# Side-chain substitutions in a nanobody against a TIM barrel protein

Our target is a xylose isomerase-like TIM barrel domain-containing protein from Pirellulaceae.

Target sequence: MRRIGFSTGALAKSDFREGIRLQLSIANAIELSALREDELDPLVSALPRLELRSFDYVSFHAPSNLSNWSEADLVSRLRTLPNNISTIVVHPNIIQDFQIWRTLGDRLSIENMDQRYEVGRTSKELEIYFENLPEARFCFDIGHARQIDPTMSIAKQLLRDYEGRLSEIHISEVDAESHHCMISSITCKAFQRILADVDQGIPAIIESVVVPSDITEEFQMVQFSFCEPSCDKVKPGSSSVPM

Starting nanobody: QVQLQESGGGLVQAGGSLRLSCAASGNIKRFAVMGWYRQAPGKERELVASITVGGRTNYADSVKGRFTISRDNAKNTVYLQMNSLKPEDTAVYYCAAARKYLPPGGVAGPSDMKYWGQGTQVTVSS

In silico complex, binder last:
């Protein structure tokens, strides 16, 4: 079975304890998000006491932007993450001095970006990062890729070029304003064409912003997004769902 | 469906060299790790050398300094250069690959590999 869970940012923003609690009974993967600089130290300090034993995969999302810290300040903090944190997801736009980031080794995972950014959106734009960070892995955000190119050609090329680097999949509906929403039926079918071939050992992290009553529905929609297009699982909201 | 084909095995005198090649039927950038494993009669299959998609290598202690693994993405081929060969290097050598990722800093053992070649015999005479 594929390991699937939510980012804590999608469920509870900076309240990472609530983000853990809300998915404990359903998820077996989790991403601990510190999307702003001021969220990082509280989360790192809390790590030893967090209840993470039920998750078979734990990743960490670094701050999306640097305003007060240097890259060295951020990387020095990220290096303190314990070994049970398998993956450290970083947006390419904050990577300027490759030598500093190289010290994270193969825990570093670089994510393809959404349309708000001028770097890291496509295979070509990611080349310089993997050329200079040869041990780095790839966090494939299929929602970003679909926003950039609804035909999914960019998504297919990203996997063709970087599948061997995959650490995890980020998945959500991404609207024109780059908001992370619940996955529509049309988007789910587009995802199936791409994700059915992704190795079952690659975990998925849901970034859809949902209220607690929608967690189960969105989790099931993500499960369905990894099925072959002929998958016979019942989609959420289509009809009465048997047990 | 990925196929792996080894070549370059044979008989060699102790102290000699051999170069093994593993040609893949598809794009080797799809694999997180590729490697060479060997099995001597009556022994379990063991890691010889591995190389990740990013170029990080790992070697069994018994071959460090004598063997070198490398990859050529354009040719979809992984190589094992074996120098200063010893009779105890005699084994069937297998090429293998995996698409899944290891834990950070992990070393790919035989159980981590999904795709295997048929093997090539290396015999080192004393």

The site spans the target's loops around Asp106, Glu135 and Asp199, its strand residues Tyr57 and Arg137, and a helical stretch around Glu163. It is rich in charge, much of it negative. Numbering runs sequentially along each chain, without an antibody scheme. Every structure and binding outcome here is computed rather than measured.

At the outset, the binder's Arg30 in CDR1 and Arg99 in CDR3 form salt bridges with target Glu163, while Arg56 in CDR2 pairs with target Asp106. This is our first working design, the reference for comparing variants.

## Gly54Pro/Arg99Glu

Set against the working design, Gly54Pro/Arg99Glu is predicted to bind far worse, and no reliable pose emerges. The binder's Gly54 only grazes target Pro134, but Arg99 both pairs with target Glu163 and hydrogen-bonds to the backbone of target Asp197. Glutamate would put a negative charge among acids, though proline could also strain CDR2.

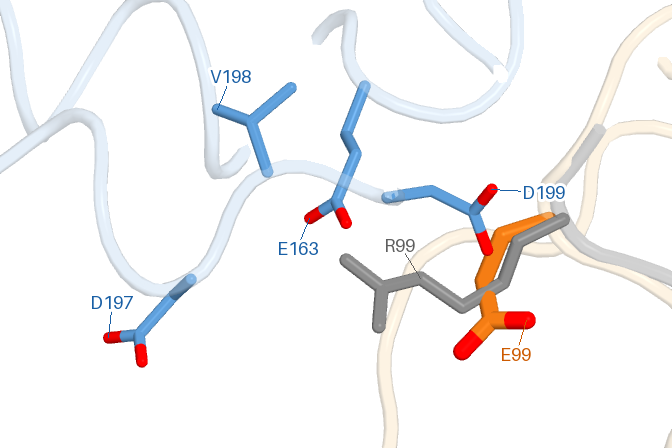
Arg99Glu on the earlier pose near target Glu163, Asp197 and Asp199, with the old side chain gray, the new one orange and target residues blue. Only one of the repeated predictions is pictured each time, with dashes for its possible hydrogen bonds; the discussion ignores those that don't recur across predictions.

## Phe31Leu/Tyr101Val

With Phe31Leu/Tyr101Val, modelled binding comes out much weaker, without a dependable structure. The binder's Phe31 brushes target Gly164, and Tyr101 lies against target Arg137. An aromatic ring offers arginine a broad surface that valine cannot, which may explain part of the loss.

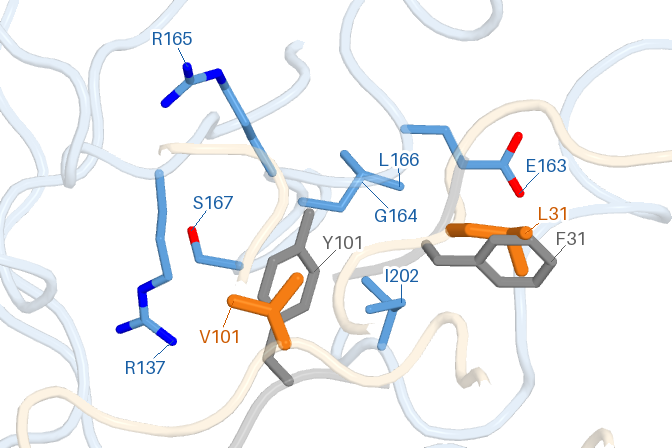
Tyr101Val and Phe31Leu on the earlier pose, near target Arg137, Gly164 and Arg165.

## Gly54Glu/Pro104Tyr

Gly54Glu/Pro104Tyr likely makes a far poorer binder, one the prediction cannot place. The binder's Pro104 rests on target Ser86 and Arg107, where tyrosine might be too large. Glutamate at 54, meanwhile, could bring an acid near target Glu135.

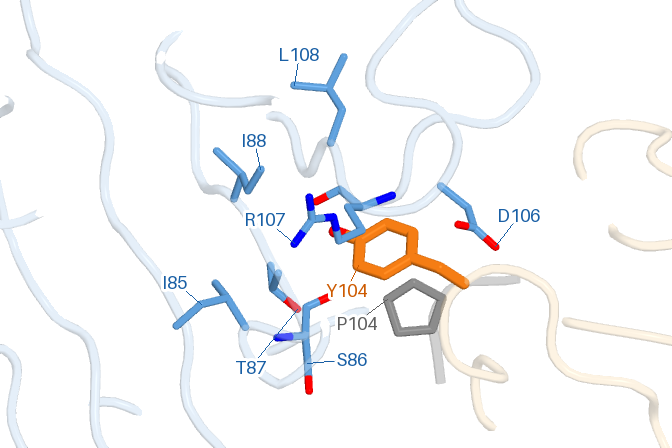
Pro104Tyr on the earlier pose, beside target Ser86, Asp106 and Arg107.

## Phe31Tyr/Arg99Asn

With Phe31Tyr/Arg99Asn present, the predicted hold loosens sharply and the pose becomes uncertain. The binder's position 31, by target Gly164, gains only a hydroxyl. Asparagine at 99, however, is short and neutral and cannot keep the salt bridge to target Glu163. Both replacements of Arg99 give up its positive charge, a plausible shared cause.

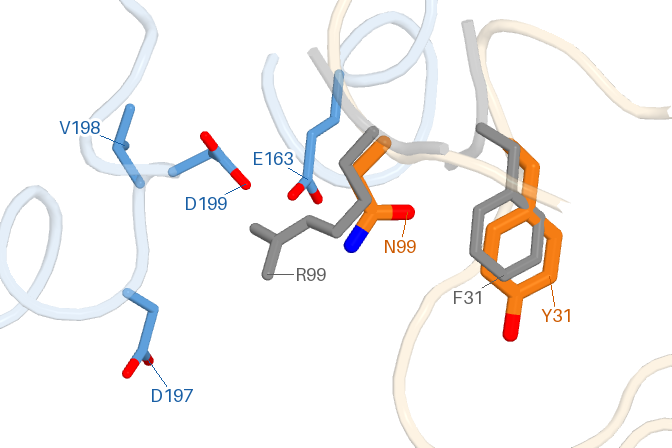
Arg99Asn and Phe31Tyr on the earlier pose, with target Glu163, Asp197 and Asp199.

## Phe31Trp/Gly54Ser

Swapping in Phe31Trp/Gly54Ser is expected to leave a much weaker binder, with no trustworthy pose. The original residues only skim target Gly164 and Pro134, so contacts explain little. Perhaps they support the shapes of their loops; glycine allows backbone angles that other residues resist.

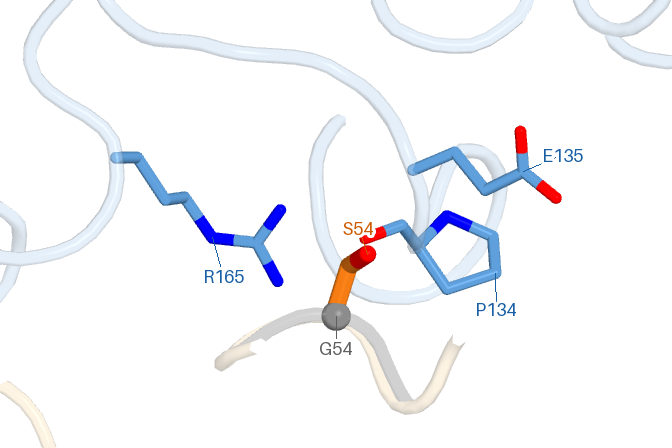
Gly54Ser on the earlier pose, near target Pro134, Glu135 and Arg165.

## Arg30Tyr/Ala32Tyr

Against the working design, Arg30Tyr/Ala32Tyr is computed to be far worse, and its placement is unresolved. Tyrosine at binder position 30 cannot form the salt bridge to target Glu163. At 32, a large ring replaces a methyl group close to target Gly164 and may not fit.

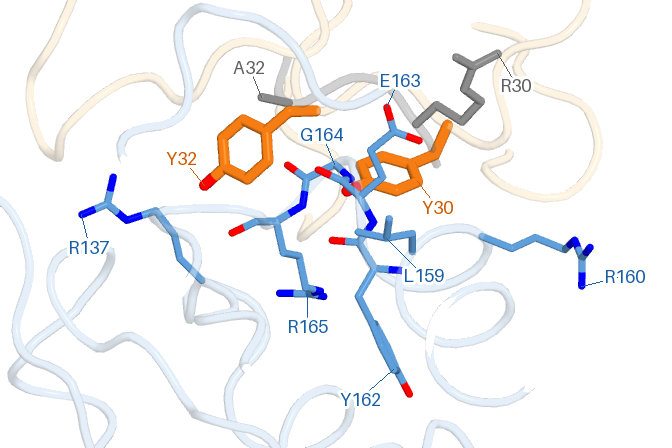
Arg30Tyr and Ala32Tyr on the earlier pose, facing target Glu163, Gly164 and Arg165.

## Asn27Asp/Ala32Gly

With Asn27Asp/Ala32Gly, predicted binding comes out much weaker, again lacking a reliable pose. The binder's Asn27 and Ala32 only brush target Arg160 and Gly164, so the contacts offer no clear reason. Added negative charge or a floppier CDR1 might be responsible. We still have the starting sequence as our working design.

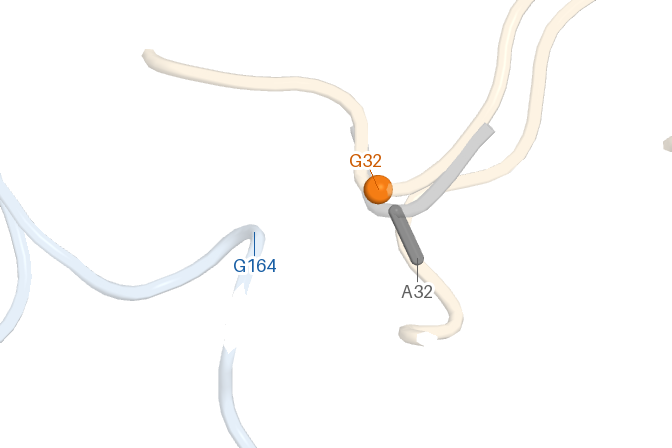
Ala32Gly on the earlier pose, next to target Gly164.

## Arg30Lys/Arg56Leu

Arg30Lys/Arg56Leu likely gives a better binder, and it becomes the working design. Notice that two salt bridges disappear. The binder's Lys30 only grazes target Glu163 and Gly164, while Leu56 gives up the pairing with target Asp106 and leans on target Glu135.

Elsewhere, binder Lys29 gains a salt bridge to target Asp161, Asn27 hydrogen-bonds to the backbone of target Arg160, and Pro104 shifts from target Arg107 to Asp106. Exposed salt bridges compete with water, so this rearrangement may outweigh their loss. We cannot credit either substitution alone.

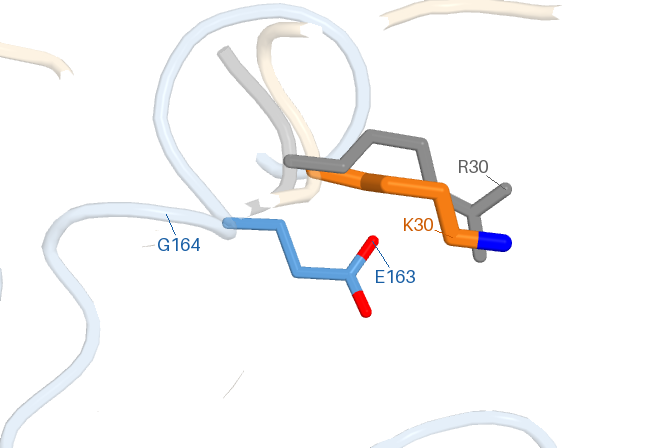
Arg30Lys beside target Glu163 and Gly164.

## Asn27Glu/Gly54Trp

Once Asn27Glu/Gly54Trp is present, the modelled hold loosens greatly and no convincing pose remains. Glutamate could disrupt the hydrogen bond from binder Asn27 to the backbone of target Arg160. Tryptophan needs room by target Pro134 and Arg165. All four replacements of Gly54 fare badly, suggesting a need for glycine, though each comes with a second substitution.

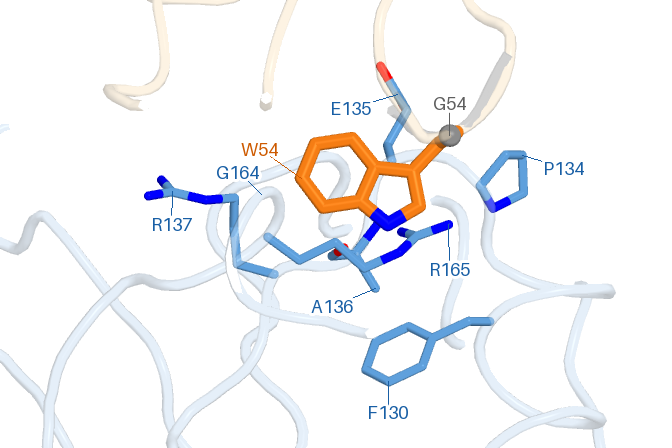
Gly54Trp on the earlier pose, near target Pro134, Glu135 and Arg165.

## Ala32Leu/Tyr101Arg

Swapping in Ala32Leu/Tyr101Arg is predicted to leave a far weaker binder, with no settled pose. In the working design, Tyr101 hydrogen-bonds to target Asp106 and lies against both it and target Arg137. Arginine might suit the acid, but would face another positive charge. Leucine at 32 may also crowd target Gly164.

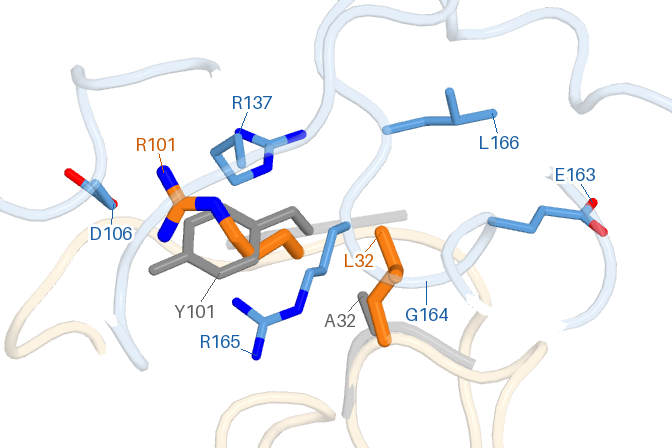
Tyr101Arg and Ala32Leu on the earlier pose, with target Asp106, Arg137 and Gly164.

## Leu102Val/Pro104His

Compared with the working design, Leu102Val/Pro104His is predicted to bind better, and we carry both forward. The binder's Val102, like the leucine, only brushes target Asp106. His104 keeps proline's contact with that aspartate, adds a backbone hydrogen bond to it, and hydrogen-bonds to target Glu135. Histidine can donate hydrogen bonds where proline cannot, which may help, although valine's share is unknown.

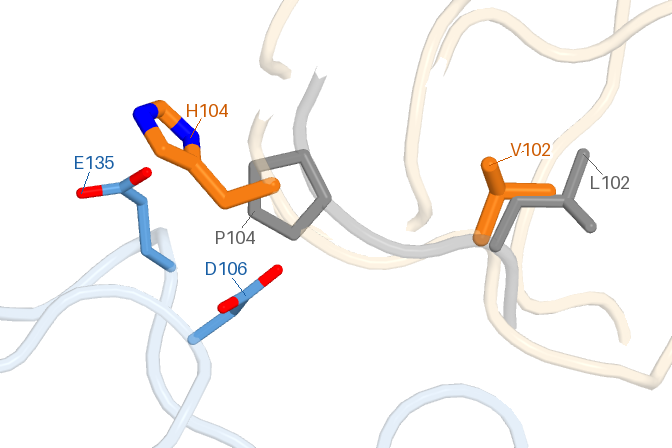
Pro104His and Leu102Val beside target Asp106 and Glu135.

## Phe31Pro/Ala32Val

With Phe31Pro/Ala32Val, computed binding comes out much weaker and the pose is unreliable. Both original residues only skim target Gly164. Every variant at binder position 31 or 32 has lost ground, with larger and smaller side chains alike, so their role may be to shape CDR1.

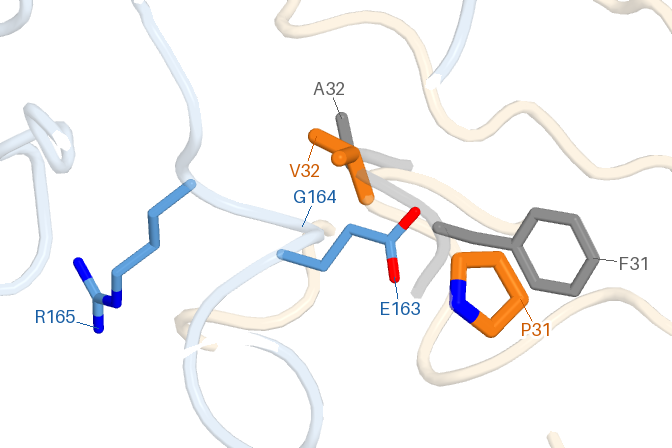
Ala32Val and Phe31Pro on the earlier pose, near target Glu163, Gly164 and Arg165.

## Lys100Ser/His104Pro

Lys100Ser/His104Pro likely yields a far better binder, and it becomes the working design. The binder's Lys100 had no stable contact, whereas Ser100 hydrogen-bonds to target Asp199 and nestles against target Gly201 and Ile202. The restored Pro104 gives up histidine's hydrogen bonds and returns to target Ser86 and Arg107.

Binder Tyr101 adds a backbone hydrogen bond to target Arg137, Leu56 gains contact with target Asp106, and Lys30 settles on target Glu163. The binder's Asn27 and Lys29 release target Arg160 and Asp161. Small, polar serine may let CDR3 seat more closely, but its effect is not isolated.

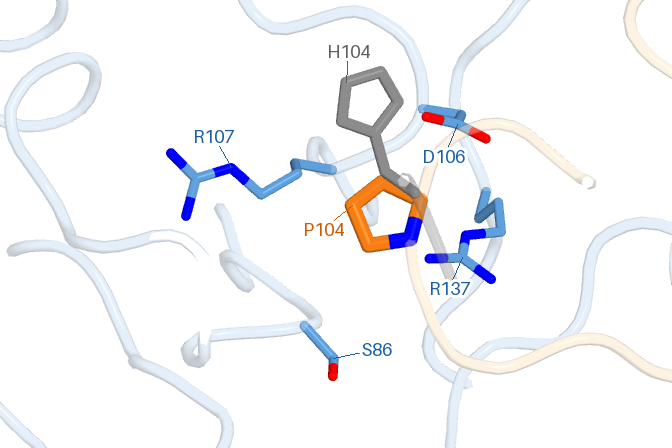
His104Pro, with the old binder laid onto the new pose, near target Ser86, Asp106, Arg107 and Arg137.

## Val53Pro/Tyr101Phe

With Val53Pro/Tyr101Phe present, the predicted hold loosens greatly, so we keep the working design. Binder position 53 moves from target Arg165 to Gly164. Phe101, lacking the hydroxyl, loses the hydrogen bond to target Asp106 and only grazes target Arg137.

Binder Lys29 regains its salt bridge to target Asp161, but Lys30, Leu56 and Ser100 lose their packing on target Glu163, Asp106 and Ile202, respectively. Valine, arginine and phenylalanine at 101 all accompany large losses, suggesting that ring and hydroxyl both matter, though proline may contribute here.

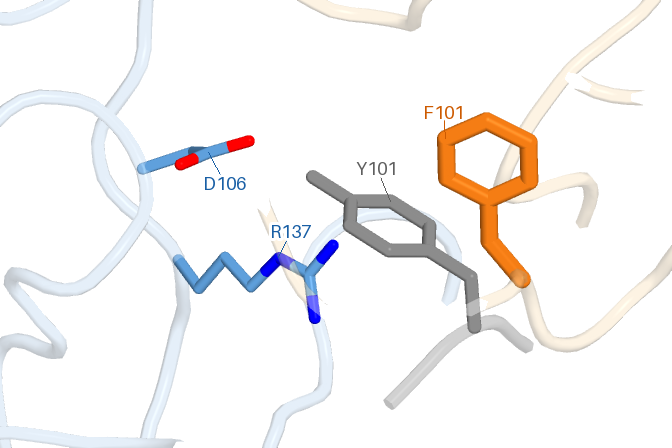
Tyr101Phe beside target Asp106 and Arg137.

## What this target wants from a binder

The best design carries Arg30Lys/Arg56Leu/Lys100Ser/Leu102Val. It has a confidently modelled interface and is predicted to bind far better than the start.

Final sequence: QVQLQESGGGLVQAGGSLRLSCAASGNIKKFAVMGWYRQAPGKERELVASITVGGLTNYADSVKGRFTISRDNAKNTVYLQMNSLKPEDTAVYYCAAARSYVPPGGVAGPSDMKYWGQGTQVTVSS

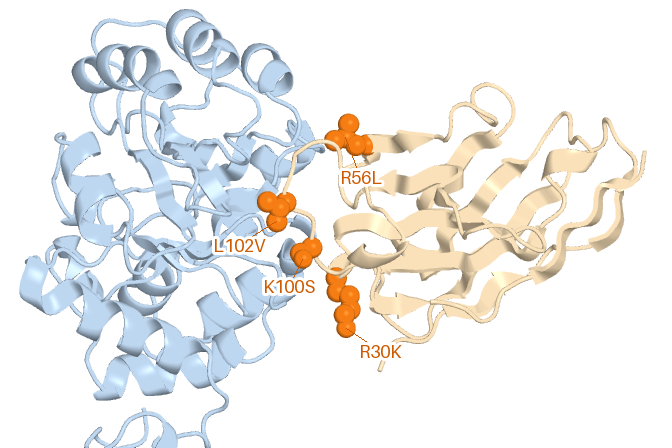
The whole final complex, with the target pale blue, the binder pale orange and side chains that differ from the start as orange spheres.

The predictions favor an interface carried by the binder's CDR3. They favor positive Arg99 reaching target Glu163 and the Asp197 backbone, small polar Ser100 by target Asp199, and Tyr101 spanning target Asp106 and Arg137. Compact Val102 rests on target Tyr57 and makes a backbone hydrogen bond to target Arg137. Pro104 fits against target Ser86 and Arg107, although histidine is tolerated there, and Gly105 makes a backbone hydrogen bond to target Asp106.

Around that loop, they favor packing from binder Lys30 on target Glu163, Val53 on target Arg165, and Leu56 on target Asp106 and Glu135. An acidic site does not seem to need every possible salt bridge.

They disfavor adding acids to the binder, replacing Arg99 or Tyr101, and disturbing Phe31, Ala32 or Gly54, however light their contacts. Because all substitutions come in pairs, each of these preferences remains an inference.